# Side-chain substitutions in a minibinder against CbiX

## The target and its site

The target was CbiX, a bacterial protein of cobalamin biosynthesis, and the sequence used may represent only one domain.

Target sequence: MMKAVVLVAHGSRREASNEEVRSMARQMAERSGRPVVAAFLELAEPSIPDGIVQVIDAGADEVVVVPHFLSAGRHVSEDIPAEVERARALRPDARIRLADYLGRSERLLDALLELADAG

Starting minibinder, 92 residues: SKKEKELEKKISEETEKAYPKFLKLMKNPSEENLKKAKKIIDKALKKFPSVKIAKLLIGQFKIFKQQGLGPKIAKKIIKYIEKKLKKLEAKQ

Structure prediction before any mutation:
């Protein structure tokens, strides 16, 4: 049973920002041994539905969409769910789950304090 | 059919086991690791000579290409599998 992750960001005209998200996805894949793909709402490829379809077409039995967002706004509450529904329409038999966004992780507080303490 | 579903399950298991091996090779793209990837692909296609597994393997290397993991070597591997896929499709 192969479980894949689609790490979702907004997308940026600053390609370095998009590359940071792609690098994070690659590191997640290395640590987990699972497919992890960066996908974007705008301005960068792949789109969210395309990213979901890519991991399904690579053999994923389940896809977990993880929003790389620190706070709930329109993108987290409306846009990302709508893009996930578009992917479900493209692959009606796929198991796709939308996870909570990054900002909901309690570990984020520990990470912020670690950064505050680092030299 | 029951036989087809059993085969698809075995193919899915084979591609699942293959993914972390390919990921390791594509982190360090080289001609040696290109040859190693081709050997893994050849074994998988010998075990399961089907259009399904060839397409799943292509999908895995498309992910590596999109994610910037050895994209030039990933492109070569995709072409290698596509040649085998065409032979498999001709037998359908």
């Amino acid at each position: 049973m192969m479980k894949a992750v689609v790490l979702v960001a907004h997308g940026s005209r600053r390609e370095a920002s998009n590359e940071e998200v792609r690098s994070m996805a690659r590191q997640m894949a290395e640590r987990s041994g699972r497919p992890v793909v960066a996908a974007f709402l705008e301005l960068a490829e792949p789109s969210i539905p395309d990213g979901i379809v890519q991991v399904i077409d690579a053999g994923a039995d389940e896809v977990v969409v993880v929003p790389h967002f620190l706070s709930a706004g329109r993108h987290v509450s409306e846009d990302i769910p709508a893009e996930v529904e578009r992917a479900r329409a493209l692959r009606p038999d796929a198991r796709i789950r939308l996870a909570d966004y990054l900002g909901r992780s309690e570990r984020l507080l520990d990470a912020l304090l670690e950064l505050a303490d680092a030299g | 059919s029951k036989k087809e579903k059993e085969l698809e399950k075995k193919i899915s298991e084979e591609t699942e086991k293959a993914y972390p091996k390919f990921l390791k090779l594509m982190k360090n793209p080289s001609e040696e690791n290109l040859k190693k990837a081709k050997k893994i692909i050849d074994k998988a296609l010998k075990k399961f000579p089907s259009v399904k597994i060839a397409k799943l393997l292509i999908g895995q290397f498309k992910i590596f290409k999109q994610q910037g993991l050895g994209p030039k070597i990933a492109k070569k591997i995709i072409k290698y599998i596509e040649k085998k896929l065409k032979k498999l499709e001709a037998k359908q």

The modelled site on the target comprised nonpolar residues, including Met2, Pro35, Val37, Pro46, Val55 and Ala58, together with the polar Gln54 and the charged Arg26, Glu30, Arg34 and Asp61. The starting binder met it with Glu16, Tyr19, Leu23 and Lys27 of helix 1, Gln60, Ile63 and Gln66 and Gln67 of helix 3, and Leu69 in the following loop.

All structures and outcomes described here came from computation, not from measurement. Each variant was made from the best design so far, the incumbent, and compared with it.

## Ser12→Gly + Leu56→Val

This pair was flagged as leaving predicted affinity about the same. In helix 1, Ser12 had only grazed target Gly59 and Asp61, and glycine made no lasting contact. In helix 3, valine settled against target Ala58 and Gly59, which leucine had merely brushed. Neither substitution was kept.

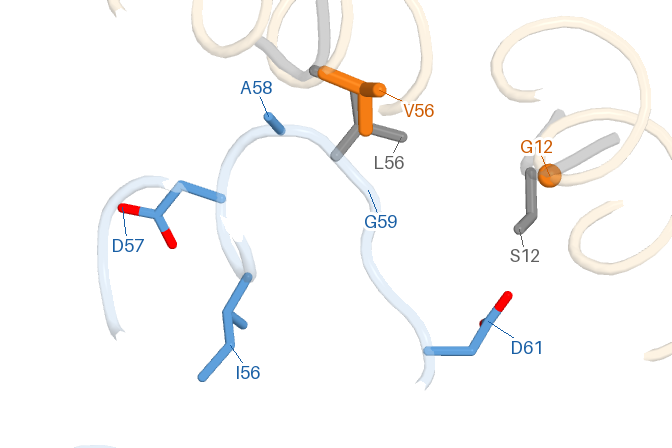
Leu56→Val and Ser12→Gly, with old side chains in gray, new ones in orange, and target residues including Ala58, Gly59 and Asp61 in blue. In every panel, a dashed line is a polar contact in that particular model; a bond that most other predictions lack is treated as absent in the text.

## Glu16→Gln + Lys27→Arg + Leu56→Phe + Ile63→Met

Under these substitutions, predicted affinity went down. Gln16 exchanged a hydrogen bond to the backbone of target Met1 for bonds to target Gly59 and Asp61, and Phe56 lay against target Asp57 and Gly59. Arg27 lacked lysine's salt bridge to target Glu30, while Met63 reached target Pro35 but left Val55. Either loss may have outweighed the new contacts.

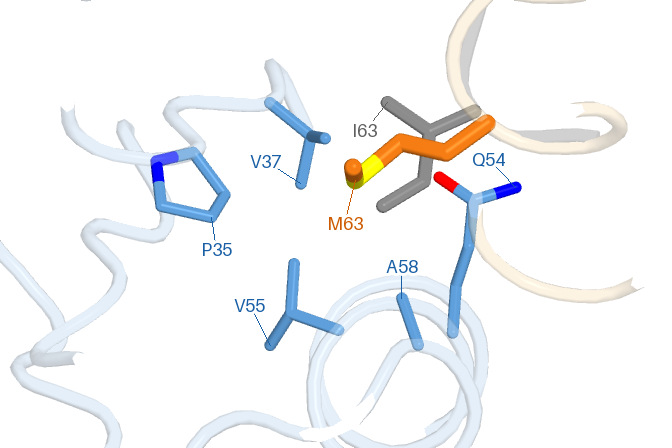
Ile63→Met among target Pro35, Val37, Gln54, Val55 and Ala58.

## Glu16→Tyr + Tyr19→Glu + Leu23→Val + Gly59→Ala

In this variant, interaction with the target was predicted to be strongly disfavoured. The binder could not be placed reliably, so its new contacts were unknown. Tyr19 had covered target Arg34 and Pro35, and Leu23 had met target Ala29. Replacing the ring with a carboxylate and shortening the leucine plausibly removed useful nonpolar surface from helix 1, although no single cause was isolated.

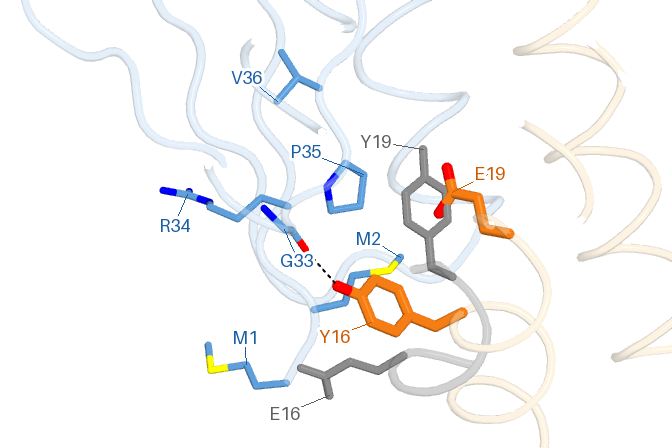
Glu16→Tyr and Tyr19→Glu with target Met1, Met2, Arg34 and Pro35.

## Glu16→Leu + Lys27→Asn + Gln60→Trp + Gln66→Arg

This set was flagged for a large loss of predicted affinity. Leu16 still touched target Met2 but had no polar side chain to bond with Met1, and Asn27 reduced the salt bridge with target Glu30 to a hydrogen bond. Trp60 preserved the contacts with target Ala58, but binder Ile63 lost its own. A new hydrogen bond from Arg66 to target Gln54 apparently did not compensate.

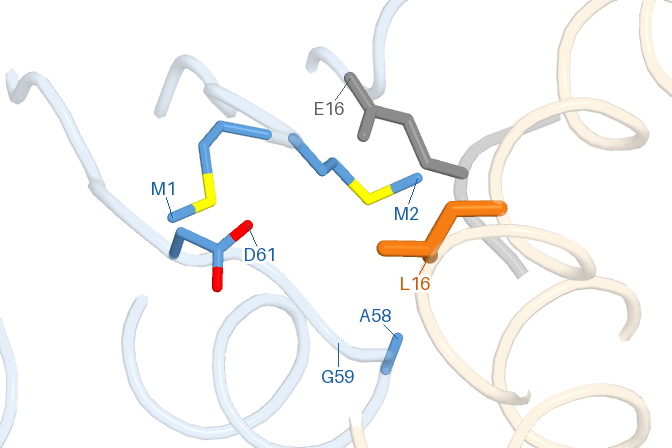
Glu16→Leu beside target Met1, Met2 and Asp61.

## Lys55→Arg + Leu56→Met + Gly59→Ala + Gln60→Phe

Under these helix 3 substitutions, computed affinity fell sharply. Met56, Ala59 and Phe60 all gathered around target Ala58, while Arg55 found no stable partner. Phenylalanine could not reproduce glutamine's hydrogen bond to the backbone of that alanine, and binder Ile63 again lost contact with it, suggesting that the added packing displaced more useful interactions.

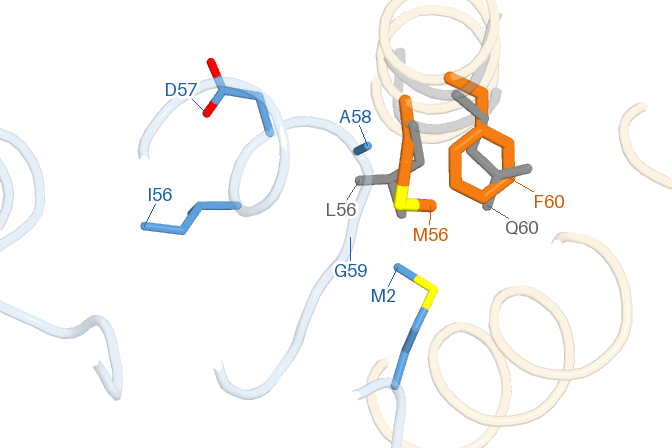
Leu56→Met and Gln60→Phe near target Met2, Ala58 and Gly59.

## Glu16→Trp

With Glu16→Trp alone, the modelled interaction was disfavoured. The indole spread over target Met2, Pro35, Ala58 and Gly59, bonding to the backbone of the last. However, binder Gln60 lost its hold on target Ala58, and binder Ile63 left target Val37. The large ring on helix 1 seemed to gain its contacts at the expense of helix 3.

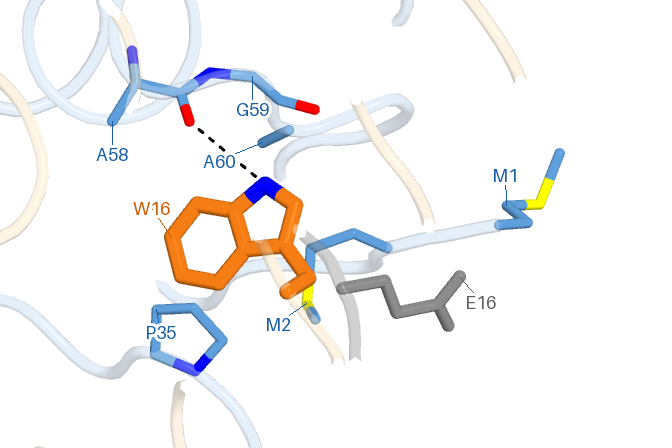
Glu16→Trp with target Met2, Pro35, Ala58 and Gly59.

## Glu16→Leu + Gln67→Tyr

This pair was flagged for a loss of predicted affinity. At the end of helix 3, Tyr67 kept the backbone hydrogen bond to target Arg26, lay against target Arg26, Ala29 and Val36, and bonded to the Val36 backbone. Leu16 touched target Met2, Gly59 and Ala60 but gave up the bond to Met1. These mostly richer contacts did not readily explain the decline.

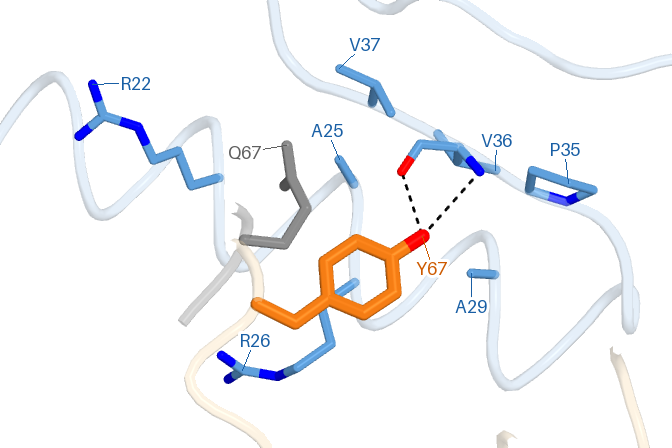
Gln67→Tyr beside target Arg26, Ala29 and Val36.

## Leu69→Trp

Under Leu69→Trp, predicted affinity held steady. This loop residue stayed against target Arg26 and extended to Glu30, and binder Gln67 gained a hydrogen bond to the backbone of target Ala38. Extra surface against flexible, charged side chains appeared to offer little, and the starting design remained the incumbent.

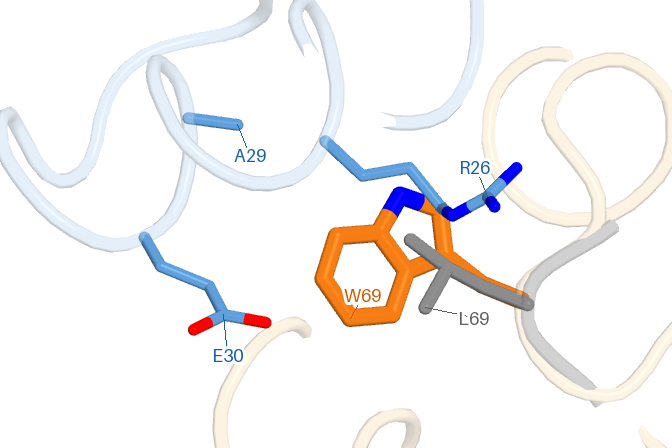
Leu69→Trp with target Arg26, Ala29 and Glu30.

## Tyr19→Phe + Leu56→Ile

In this variant, interaction with the target was predicted to be favoured. Without its hydroxyl, the ring at position 19 kept target Arg34 and Pro35 and added Gly33. Binder Ile56 rested on target Ala58 and Gly59, where leucine had made only marginal contact. Both substitutions may have improved nonpolar fit, but their effects were not separated. The variant became the incumbent.

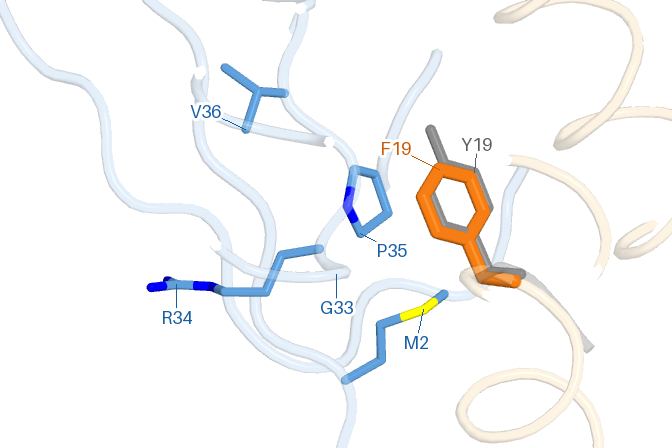
Tyr19→Phe against target Gly33, Arg34 and Pro35.

## Ser12→Lys + Glu16→Ala + Ile63→Val + Gln67→Met

This set was flagged for a gain in predicted affinity. In the incumbent, Ser12 had hydrogen-bonded to target Asp61; lysine formed a salt bridge there and also lay against target Gly59. Ala16 relinquished the bond to target Met1, while binder Phe19 gained contact with Met2, perhaps using the vacated room.

Val63 sat on target Gln54 and Val55, giving up Val37 and Ala58. Met67 retained its backbone bond and packing with target Arg26 but lost glutamine's contacts with Val36 and Val37. All four substitutions were carried forward.

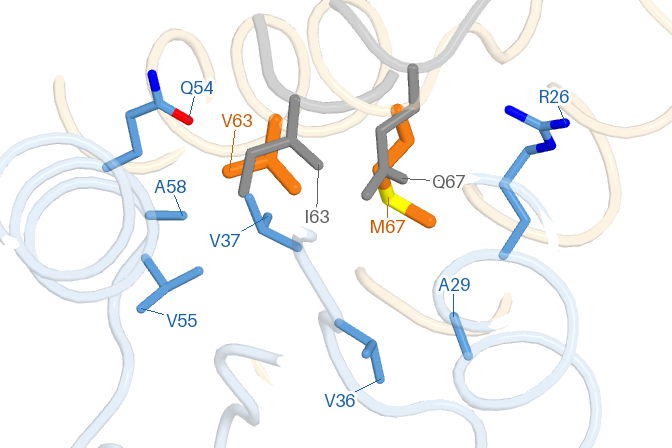
Ile63→Val and Gln67→Met with target Arg26, Val37, Gln54 and Val55.

## Lys27→His + Ile56→Asn + Met67→Leu + Leu69→Gln

Under these substitutions, expected affinity dropped steeply, and no dependable model of the complex emerged. Previously, Lys27 had touched target Glu30, binder Ile56 had met target Ala58, and Met67 and Leu69 had both rested on target Arg26. Making two of the nonpolar side chains polar may have weakened this packing, but there were no new contacts to examine.

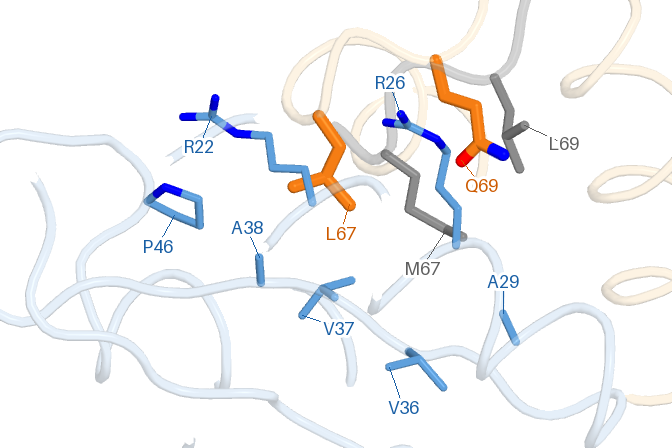
Met67→Leu and Leu69→Gln near target Arg26, Ala29 and Val37.

## Lys27→His + Val63→Phe

With this pair, the modelled interaction was strongly disfavoured. His27 still touched target Glu30. Phe63 extended across target Pro35, Val36 and Val37, keeping Val55 but leaving Gln54, while binder Lys12 and Gln66 lost their packing on target Gly59 and Pro46, respectively. The ring may have been too bulky for this central position, although histidine could also have contributed.

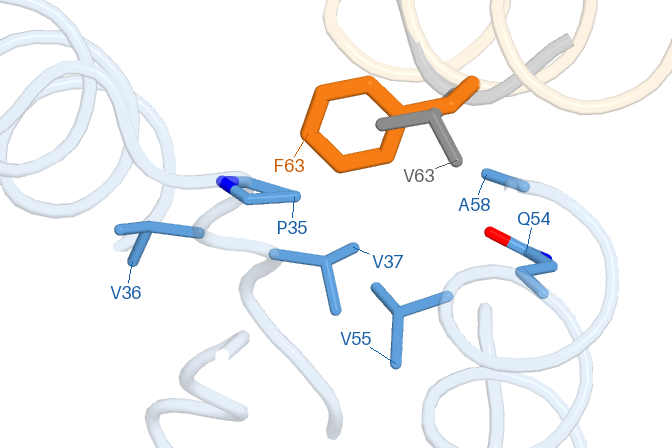
Val63→Phe among target Pro35, Val36, Val37 and Val55.

## Lys12→Ala

Lys12→Ala was flagged for a loss of predicted affinity. Alanine scarcely reached target Asp61, and both the salt bridge and the packing on target Gly59 disappeared. This single substitution isolated a contribution from the lysine, probably reflecting its combination of length and positive charge.

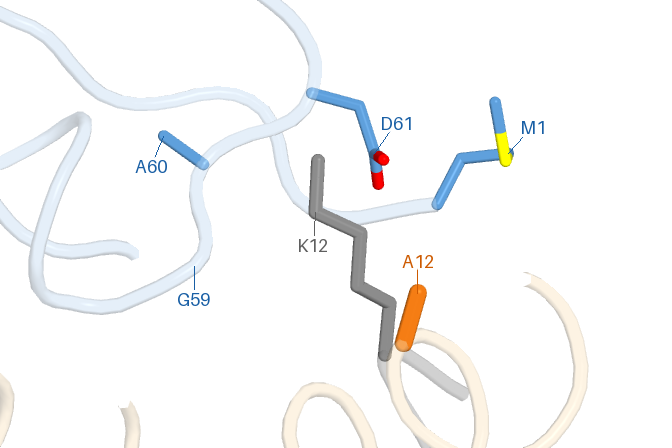
Lys12→Ala opposite target Gly59 and Asp61.

## Lys12→Ser + Phe19→Tyr + Ile56→Arg + Lys72→Glu

Under this set, computed affinity went down markedly. Ser12 lost the salt bridge to target Asp61, Tyr19 left target Gly33, and Arg56 touched target Gly59 instead of Ala58. Binder Val63 also parted from target Val55. Position 72, in helix 4, had no persistent contact before or after. The decline exceeded that of Lys12→Ala, suggesting that several losses accumulated.

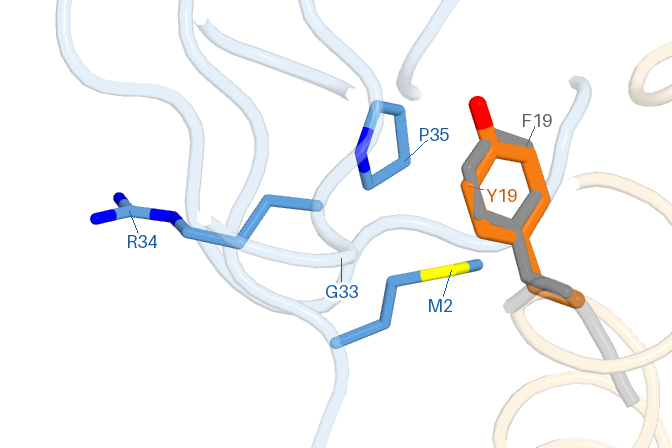
Phe19→Tyr with target Met2, Gly33, Arg34 and Pro35.

## Lys9→Arg + Lys12→Gln + Leu23→Tyr + Lys55→Gln

In this variant, interaction was predicted to be heavily disfavoured. Gln12 only skimmed target Asp61, and Tyr23 kept target Ala29 but lost Gly33. Binder Phe19 and Met67 lost packing on target Arg34 and Arg26, although Lys27 recovered its salt bridge to target Glu30. Binder positions 9 and 55 hardly engaged the target, making 12 and 23 the likelier causes.

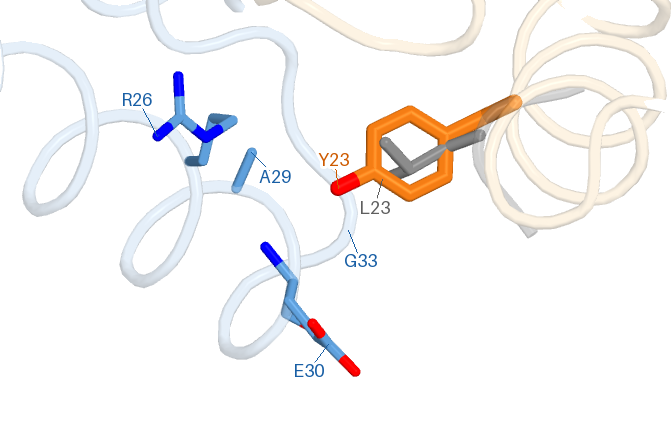
Leu23→Tyr beside target Ala29, Glu30 and Gly33.

## Lys12→Ser + Glu13→Phe + Gln60→Leu + Leu69→Trp

These substitutions were flagged for a large loss of predicted affinity. Ser12 offered target Asp61 only a hydrogen bond, Phe13 just grazed target Met1, and Leu60 could not bond to the backbone of target Ala58. Trp69, here against target Arg26 and Ala29, had earlier been tolerated alone, so the weakened polar contacts were the more plausible explanation.

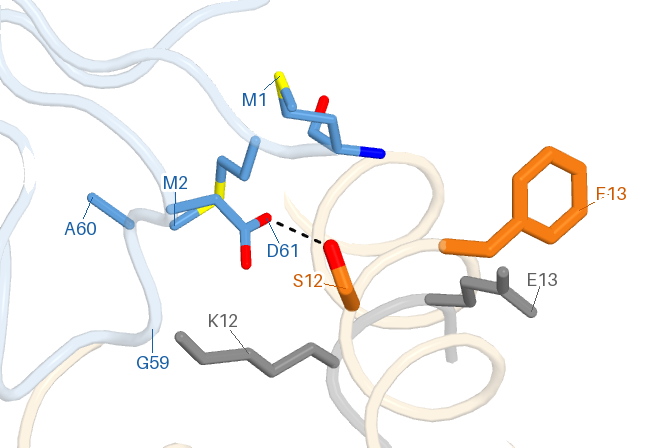
Lys12→Ser and Glu13→Phe near target Met1, Gly59 and Asp61.

## Gln66→Met

Under Gln66→Met, predicted affinity went up. Glutamine had touched target Pro46 and hydrogen-bonded to Gln54, whereas methionine nestled against both and reached target Val37. Binder Gly59 gained a backbone hydrogen bond to target Gln54, binder Lys62 packed against the same residue, and Lys27 formed its salt bridge with target Glu30. A flexible, nonpolar side chain apparently suited this patch and seated helix 3 better. The variant became the incumbent.

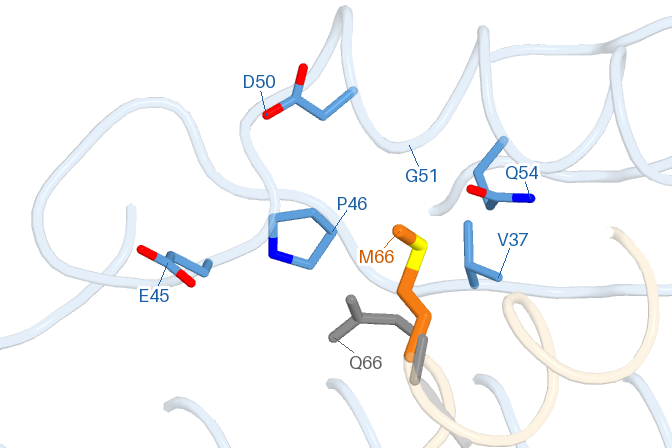
Gln66→Met among target Val37, Pro46 and Gln54.

## Lys12→Ser + Phe19→Tyr + Lys27→Arg + Ile56→Phe

With this set, the modelled interaction was strongly disfavoured. Tyr19 added target Gly33 and Phe56 added target Gly59, but Ser12 and Arg27 formed neither of the salt bridges to target Asp61 and Glu30. Binder Gly59 and Lys62 also disengaged from target Gln54. The extra aromatic contact seemed a poor exchange for these interactions.

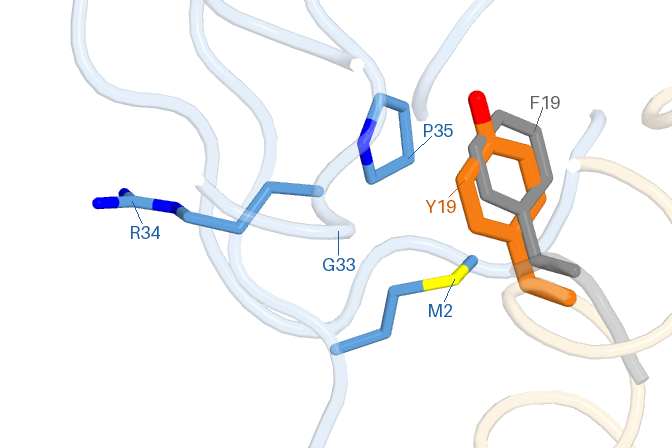
Phe19→Tyr beside target Met2, Gly33, Arg34 and Pro35.

## Pro20→Tyr + Val63→Thr

This pair was flagged for a large loss of predicted affinity. In helix 1, Tyr20 lay against target Gly33, which proline had only brushed. Thr63 hydrogen-bonded to target Gln54 but lost valine's packing on Gln54 and Val55, and binder Lys62 and Met67 also lost packing. Threonine resembles valine in shape, so its polarity may have been costly, though an effect of replacing the proline could not be excluded.

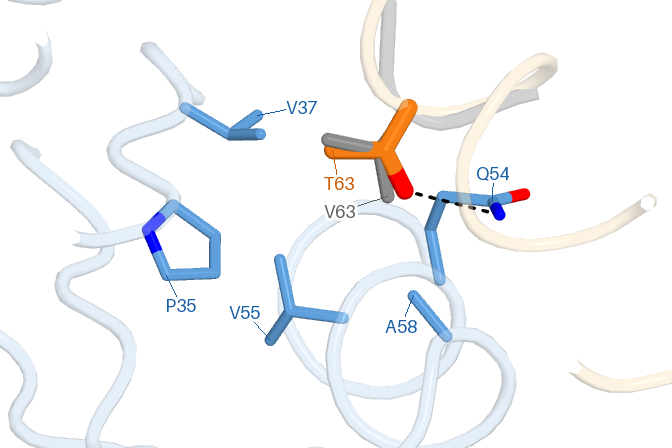
Val63→Thr with target Val37, Gln54 and Val55.

## The final design and the preferences of the site

The best design overall was the incumbent established by Gln66→Met. It carried Ser12→Lys + Glu16→Ala + Tyr19→Phe + Leu56→Ile + Ile63→Val + Gln66→Met + Gln67→Met. Its interface was modelled with confidence and predicted to be far better than that of the starting binder.

Final sequence: SKKEKELEKKIKEETAKAFPKFLKLMKNPSEENLKKAKKIIDKALKKFPSVKIAKILIGQFKVFKMMGLGPKIAKKIIKYIEKKLKKLEAKQ

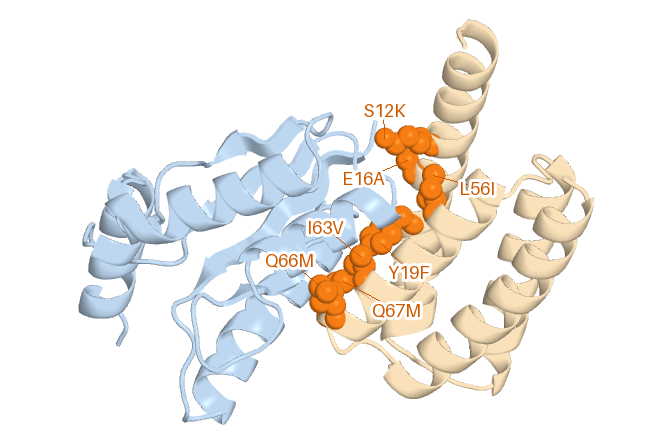
The final complex, with the target in pale blue, the binder in pale orange, and side chains that differ from the start as orange spheres.

The predictions favoured closely fitting nonpolar side chains flanked by salt bridges. The clearest evidence, from single substitutions, supported binder Lys12 opposite target Asp61 and binder Met66 against target Val37, Pro46 and Gln54. Combined substitutions pointed to a small residue at binder position 16 beside target Met2, phenylalanine at 19 over target Arg34 and Pro35, isoleucine at 56 on target Ala58, and valine at 63 on target Gln54 and Val55.

They also favoured retaining binder Leu23 against target Ala29, Lys27 opposite target Glu30, and Gln60 bonded to the backbone of target Ala58, although these were only ever replaced alongside other residues. Binder Met67 and Leu69 covered target Arg26, where a larger residue at 69 brought no clear benefit. The predictions argued against removing the lysine at binder position 12 or placing tryptophan at 16 and, less directly, against a bulky or polar residue at 63. Added contact seldom helped when existing interactions were lost to make it.